Scientist: The target is the Apple domain of mouse plasma kallikrein: CHRDIYKGLDMRGSNFNISKTDNIEECQKLCTNNFHCQFFTYATSAFYRPEYRKKCLLKHSASGTPTSIKSADNLVSGFSLKSC

The starting minibinder is: SILRQSRRIHRRLLSMLERLMTTGRASPAKKALIKRYVAALAVAERIIDNIERGTGLGQVRRDFPELKRMKREITAAQVQYDPDAAPAEAAENN

Computed backbone of the complex, before any changes:
Amino acid sequence: CHRDIYKGLDMRGSNFNISKTDNIEECQKLCTNNFHCQFFTYATSAFYRPEYRKKCLLKHSASGTPTSIKSADNLVSGFSLKSC
Amino acid sequence: SILRQSRRIHRRLLSMLERLMTTGRASPAKKALIKRYVAALAVAERIIDNIERGTGLGQVRRDFPELKRMKREITAAQVQYDPDAAPAEAAENN
Repeated sequence: CHRDIYKGLDMRGSNFNISKTDNIEECQKLCTNNFHCQFFTYATSAFYRPEYRKKCLLKHSASGTPTSIKSADNLVSGFSLKSC
Repeated sequence: SILRQSRRIHRRLLSMLERLMTTGRASPAKKALIKRYVAALAVAERIIDNIERGTGLGQVRRDFPELKRMKREITAAQVQYDPDAAPAEAAENN
């Protein structure tokens, strides 16, 4: 069970859904409730590109884990809680 | 080759980092170790990108020994890491 939220990290993968949420917890809930979502990245209201602010990016990969992990200001990443 | 070795190191460090992120509790020690993995992944990716583009071969020659040193140091730090160590401050202190 992977409950931790990782501020300042971008977990890379195949983005298959982009939607607006009010906070990180809603983004994690969307990922947890989506059959295909394995991990997510959320852009906070401080993200430098206005088009991505408060956007929840749902992701998957062939391996089920991120294909890379990068530092990124004002991005937050976490995992689906389906396994919890 | 440098390319093959850098790809192997990247794959290994990414796997280790993902395991670190999915086990134990948040802590300053865990956060610091994650930061070291992310830095090493960036160096490995720079090496791979440079070789594939055929550019920056001087930088690759400087970066590859650094990547190997970082891998060695991260591996040692991972061995010493105790995911169950009590936090320096209480987690509910907010």

All structures and binding changes discussed here are computed predictions, not measurements.

The first candidate is L14Q/M21W. In the binder's first helix, L14 rests on target T67, S68 and I69, while M21 touches target Y6 and I69 and has a backbone hydrogen bond to Y6. What happens?

Colleague: The predicted effect is negative, and the binder has no reliable placement. Added polarity at 14 or bulk at 21 could disturb the packing around target I69.

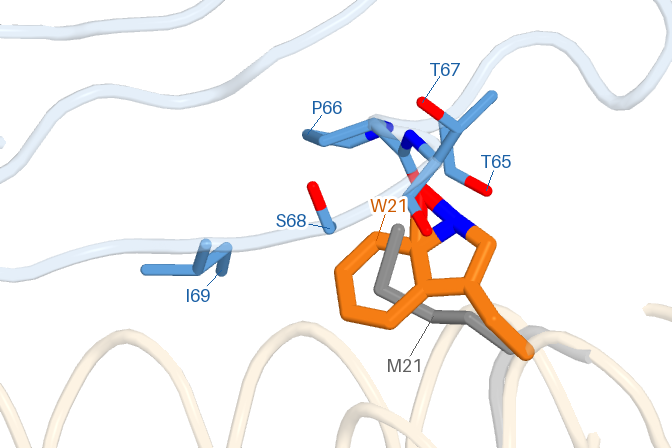
M21W near target T65 to I69, with the old binder overlaid on the new pose, the old side chain gray, the new orange and target residues blue. Here and below, any dashes link polar atoms that lie close in one sampled model; the description keeps to bonds found in a majority of the models.

Scientist: What about T22A/E45H? Binder T22 touches target H2 and F79, with a backbone hydrogen bond to H2. E45, in the second helix, hydrogen-bonds to target S68 and forms a salt bridge with K70.

Colleague: The predicted effect is neutral, but the pose changes. A22 has no lasting contact, and H45 lies against target K7 and G8. The different arrangement may compensate for the lost bonds. The starting design remains the parent.

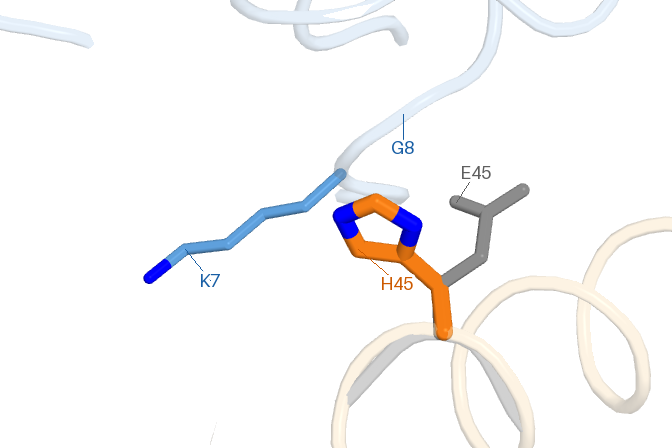
E45H beside target K7 and G8, with the old binder overlaid on the new pose.

Scientist: And V38Q/E45D? V38, also in the second helix, sits against target K70 and S71, while E45 bonds to S68 and K70.

Colleague: That has a negative predicted effect, with no dependable pose. Glutamine may suit the valine's packing site poorly, or the shorter aspartate may not reach glutamate's partners.

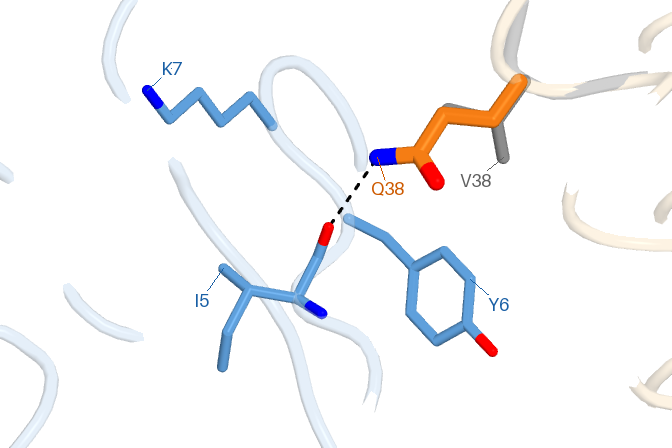
V38Q near target I5, Y6 and K7, with the old binder superimposed on the new pose.

Scientist: How does L14F fare alone, replacing the leucine on target T67, S68 and I69?

Colleague: Its predicted effect is negative, and the docking becomes uncertain. Hydrophobicity alone seems insufficient here; the phenyl ring may be too large.

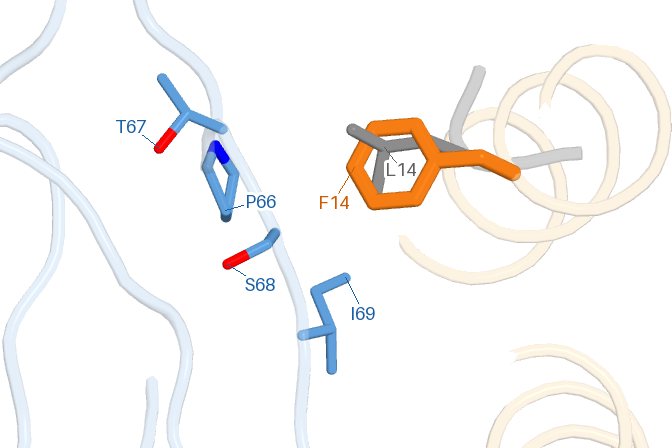
L14F beside target P66 to I69.

Scientist: Take L14H/E18Y, then. That changes the same leucine and binder E18, which touches target T65 from one helical turn along.

Colleague: The predicted effect is positive, and this becomes the parent. H14 hydrogen-bonds to the backbone of target P66 and touches S68 and I69. Y18 spreads over target T65, P66 and F79, though binder E45 loses its bond to S68. Tyrosine plausibly suits the proline and phenylalanine rings, but either change could contribute.

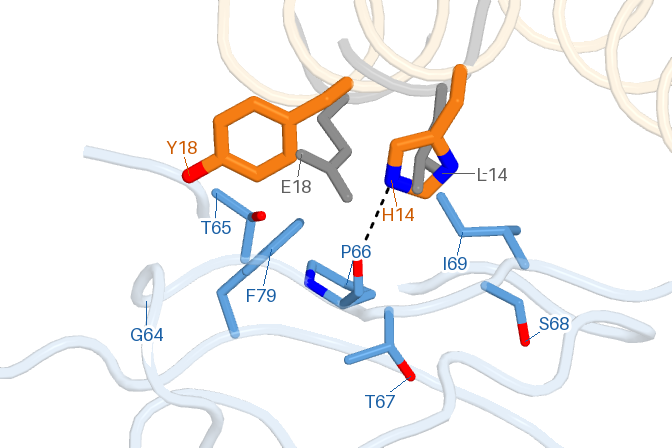
L14H/E18Y with target G64 to I69 and F79.

Scientist: What does H14L/E45Y do? It replaces the histidine bonded to target P66 and the glutamate paired with target K70.

Colleague: The prediction is essentially unchanged, so the parent stays. L14 again covers target T67, S68 and I69, and Y45 leans on K70. The backbone bond to target H2 passes from binder T22 to M21, while T22 stops packing against H2 and M21 leaves target M11. New packing may offset the losses.

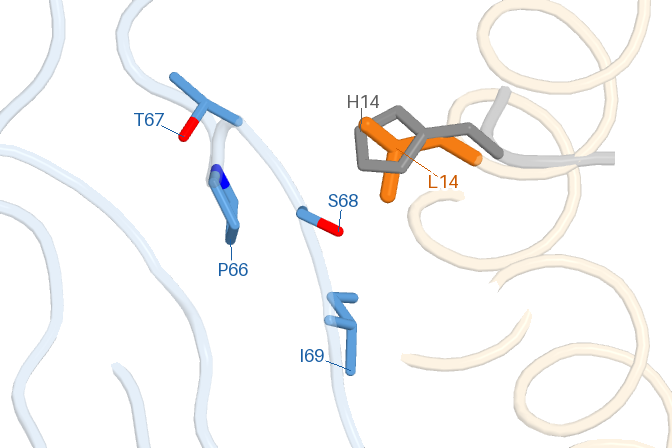
H14L beside target P66 to I69.

Scientist: And V79R, in the binder's third helix, where valine has no regular target contact?

Colleague: It is neutral in the prediction and isn't kept. Arginine finds no lasting partner either, which may be why it matters little, although binder M21 loses contact with target I69.

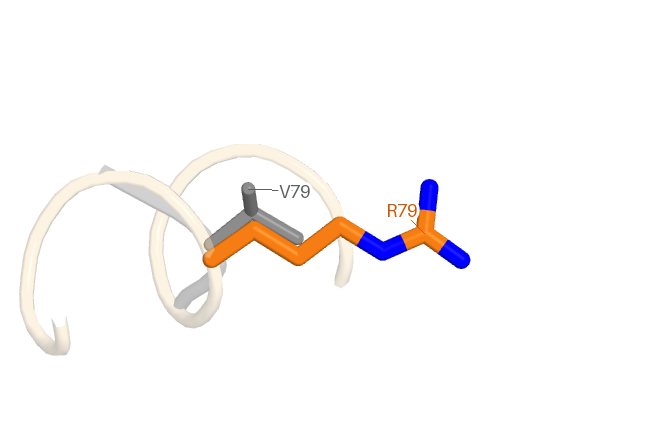
V79R, with no target residue near enough to draw.

Scientist: What about M21V/T22A? Binder M21 now touches target Y6, M11, I69 and F79, and T22 touches H2 and F79. Each also makes its backbone hydrogen bond.

Colleague: The predicted effect is strongly negative, leaving no trustworthy pose. Valine probably cannot reach across that hydrophobic patch as methionine does, though trimming T22 may contribute.

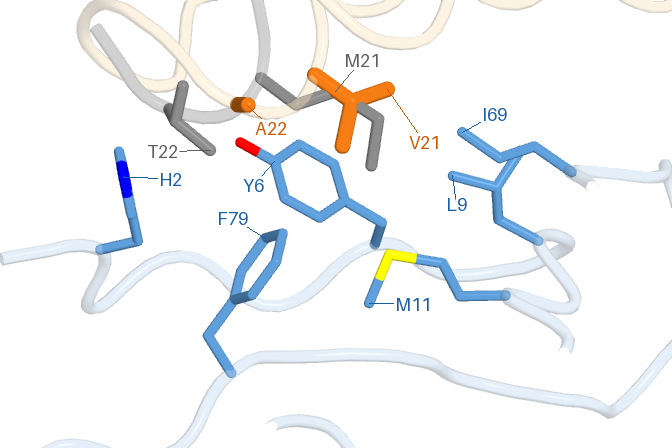
M21V/T22A among target H2, Y6, L9, M11, I69 and F79.

Scientist: Suppose those two residues, on that same patch, become larger with M21R/T22Y?

Colleague: A large negative effect is predicted, and the binder's position is unresolved. Arginine would bring a charge into nonpolar surroundings, and tyrosine might crowd target H2 and F79.

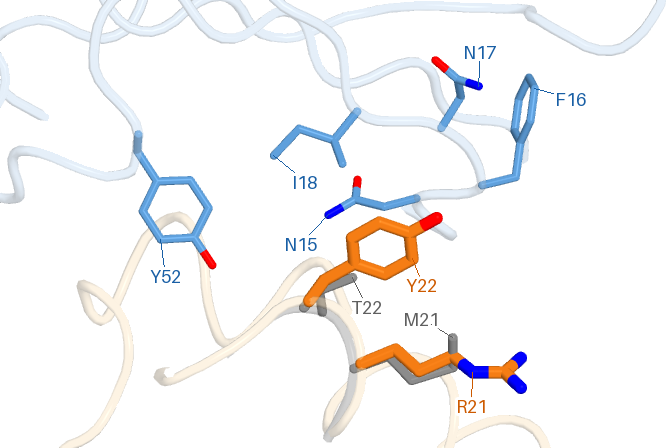
M21R/T22Y near target N15 to I18 and Y52, with the old binder overlaid on the new pose.

Scientist: How about Y18H/A26G? Binder Y18 covers target T65, P66 and F79, and A26, in a loop, only grazes target D4.

Colleague: Together they have a neutral predicted effect and aren't carried forward. H18 retains only target T65, while G26 gains a backbone hydrogen bond to D4. The loss and gain may cancel.

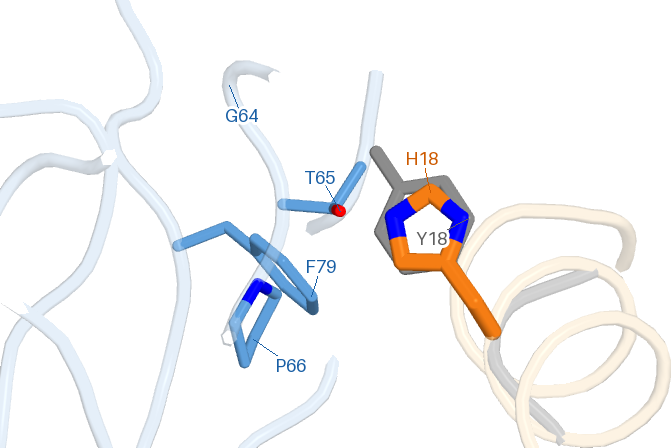
Y18H with target G64, T65, P66 and F79.

Scientist: And Y18H by itself, replacing the tyrosine over those same three target residues?

Colleague: Alone, its predicted effect is negative. Histidine again touches only target T65, and binder V38 loses target K70. This suggests that tyrosine's reach to P66 and F79 matters, and that glycine compensates in the previous candidate.

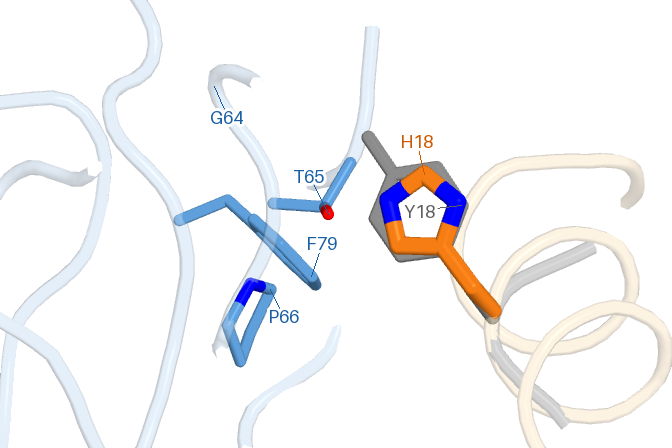
Y18H as a single change, beside target G64, T65, P66 and F79.

Scientist: Next is H14I/Q59E. Binder H14 bonds to target P66 and touches S68 and I69. Q59, in the third helix, has no persistent target contact.

Colleague: The predicted effect is strongly positive, making this the parent. I14 rests on target S68, and E59 has no steady partner. Binder K30 gains a hydrogen bond to target Y6, and E45 regains its bond to S68. Isoleucine's shape may let the helices settle better, but its own contact doesn't explain so large a gain, and the charge at 59 could contribute.

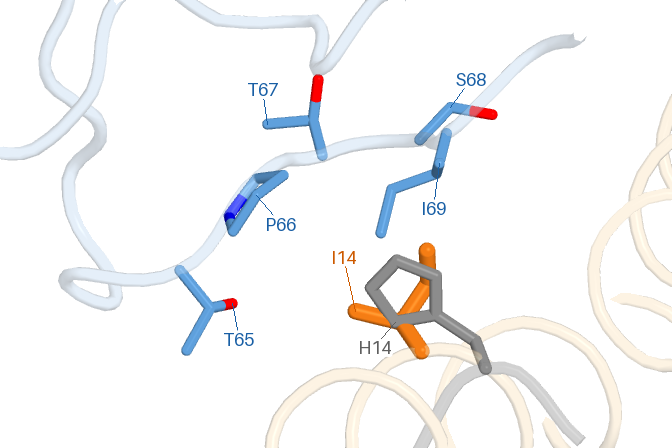
H14I beside target T65 to I69.

Scientist: What follows from I14Q/L41I? I14 sits on target S68, and L41, in the binder's second helix, just brushes target I69.

Colleague: The prediction turns sharply negative, with no convincing placement. Both candidates containing Q14 fare poorly, so a flexible amide may be unsuitable there, though neither isolates it.

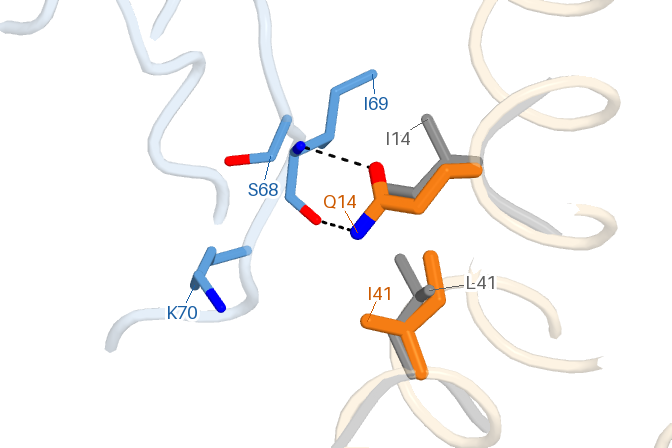
I14Q/L41I near target S68, I69 and K70, with the old binder superimposed on the new pose.

Scientist: And I14L/L17M? In the first helix, I14 touches target S68 and L17 touches target I69.

Colleague: The predicted effect is large and negative. Yet L14 touches target T67, S68 and I69, M17 keeps I69, and binder A26 gains a backbone bond to target D4. These contacts don't account for the decline.

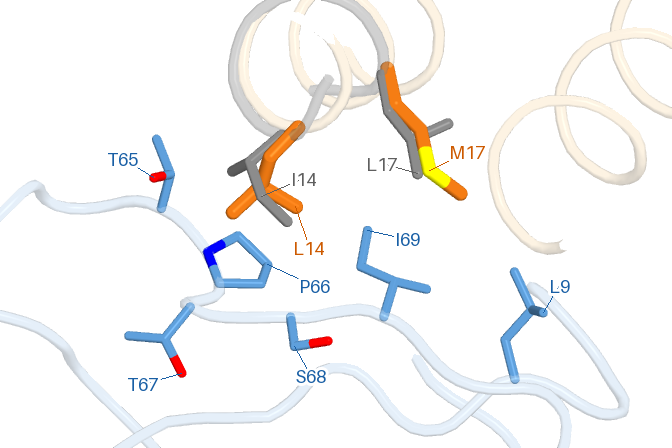
I14L/L17M with target L9 and T65 to I69.

Scientist: What does A26G do alone, at the loop alanine that grazes target D4?

Colleague: It has a slightly positive predicted effect and joins the parent. G26 still only skims D4, so contacts offer no explanation. Glycine might let the loop bend more comfortably.

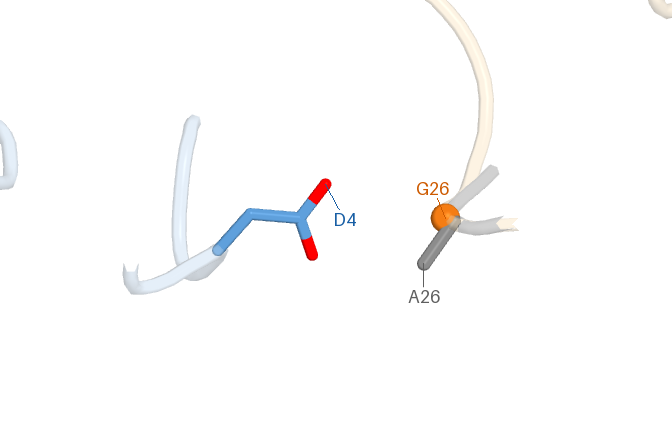
A26G beside target D4.

Scientist: Consider Y18T/V38Y. Binder Y18 lies over target T65, P66 and F79, and V38 meets target K70 and S71.

Colleague: That is strongly negative in the prediction, and no clear pose emerges. Threonine probably gives up the ring's broad coverage, while tyrosine at 38 may be too bulky.

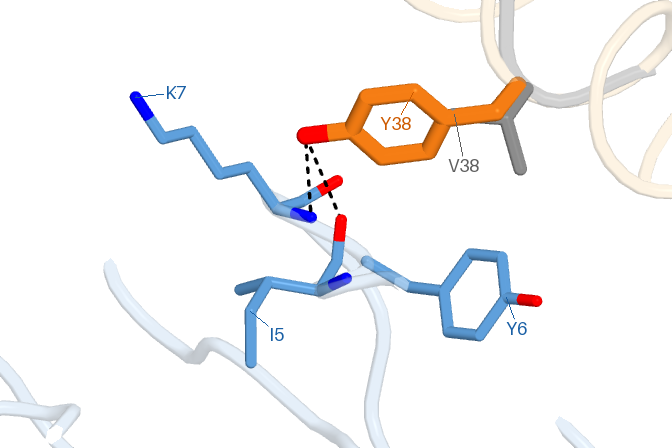
V38Y near target I5, Y6 and K7, with the old binder overlaid on the new pose.

Scientist: What about M21S/G26K? Binder M21 spans target Y6, M11, I69 and F79, while G26 lightly touches D4.

Colleague: The predicted effect is heavily negative, with the docking in doubt. Small, polar serine would likely leave the hydrophobic patch uncovered, although lysine could also alter the loop.

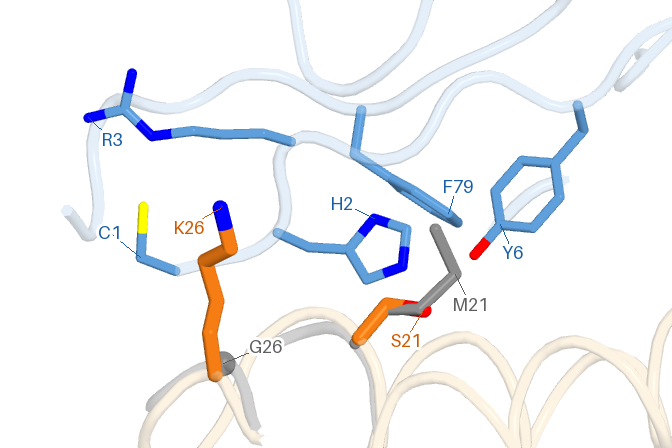
M21S/G26K near target C1, H2, R3, Y6 and F79, with the old binder laid over the new pose.

Scientist: And M21Y alone, exchanging the methionine on that patch for an aromatic residue?

Colleague: A strongly negative effect is predicted, without a reliable pose. Here position 21 alone is responsible. A rigid ring probably cannot fit where flexible methionine does.

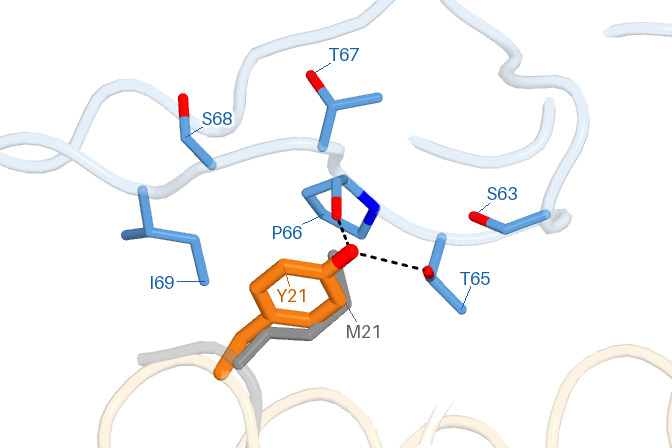
M21Y near target S63 and T65 to I69, with the old binder overlaid on the new pose.

Scientist: Which design comes out best overall?

Colleague: The one carrying L14I/E18Y/A26G/Q59E. Relative to the start, the predicted effect is strongly positive, and its interface is modelled with confidence. Its sequence is: SILRQSRRIHRRLISMLYRLMTTGRGSPAKKALIKRYVAALAVAERIIDNIERGTGLGEVRRDFPELKRMKREITAAQVQYDPDAAPAEAAENN

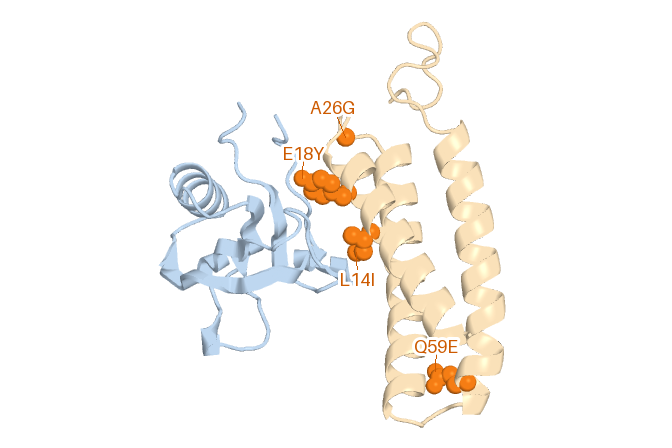
The whole final complex, with the target pale blue, the binder pale orange and side chains that differ from the start as orange spheres.

Scientist: So what does this target want from a binder?

Colleague: The predictions favor closely fitted, largely hydrophobic packing from the first helix. That means flexible methionine at 21 against target Y6, M11, I69 and F79, and tyrosine at 18 across target T65, P66 and F79. They also favor isoleucine at 14 on target S68, though its gain comes together with Q59E. The best design retains L17 on target I69 and T22 against target H2 and F79, with backbone hydrogen bonds from M21 to Y6 and T22 to H2.

Its second helix keeps aliphatic I34 on target Y6 and compact V38 on target K70 and S71. Salt bridges flank them, from binder K30 to target D4 and binder E45 to target K70, although two neutral candidates do without E45. Glycine at loop position 26 helps slightly.

The predictions argue most clearly against tyrosine at 21, phenylalanine at 14 and histidine at 18. Paired changes also caution against short or charged residues at 21, glutamine at 14 and larger residues at 38. Even a conservative pair such as I14L/L17M can sharply weaken predicted binding, so side-chain shape appears to matter alongside hydrophobicity.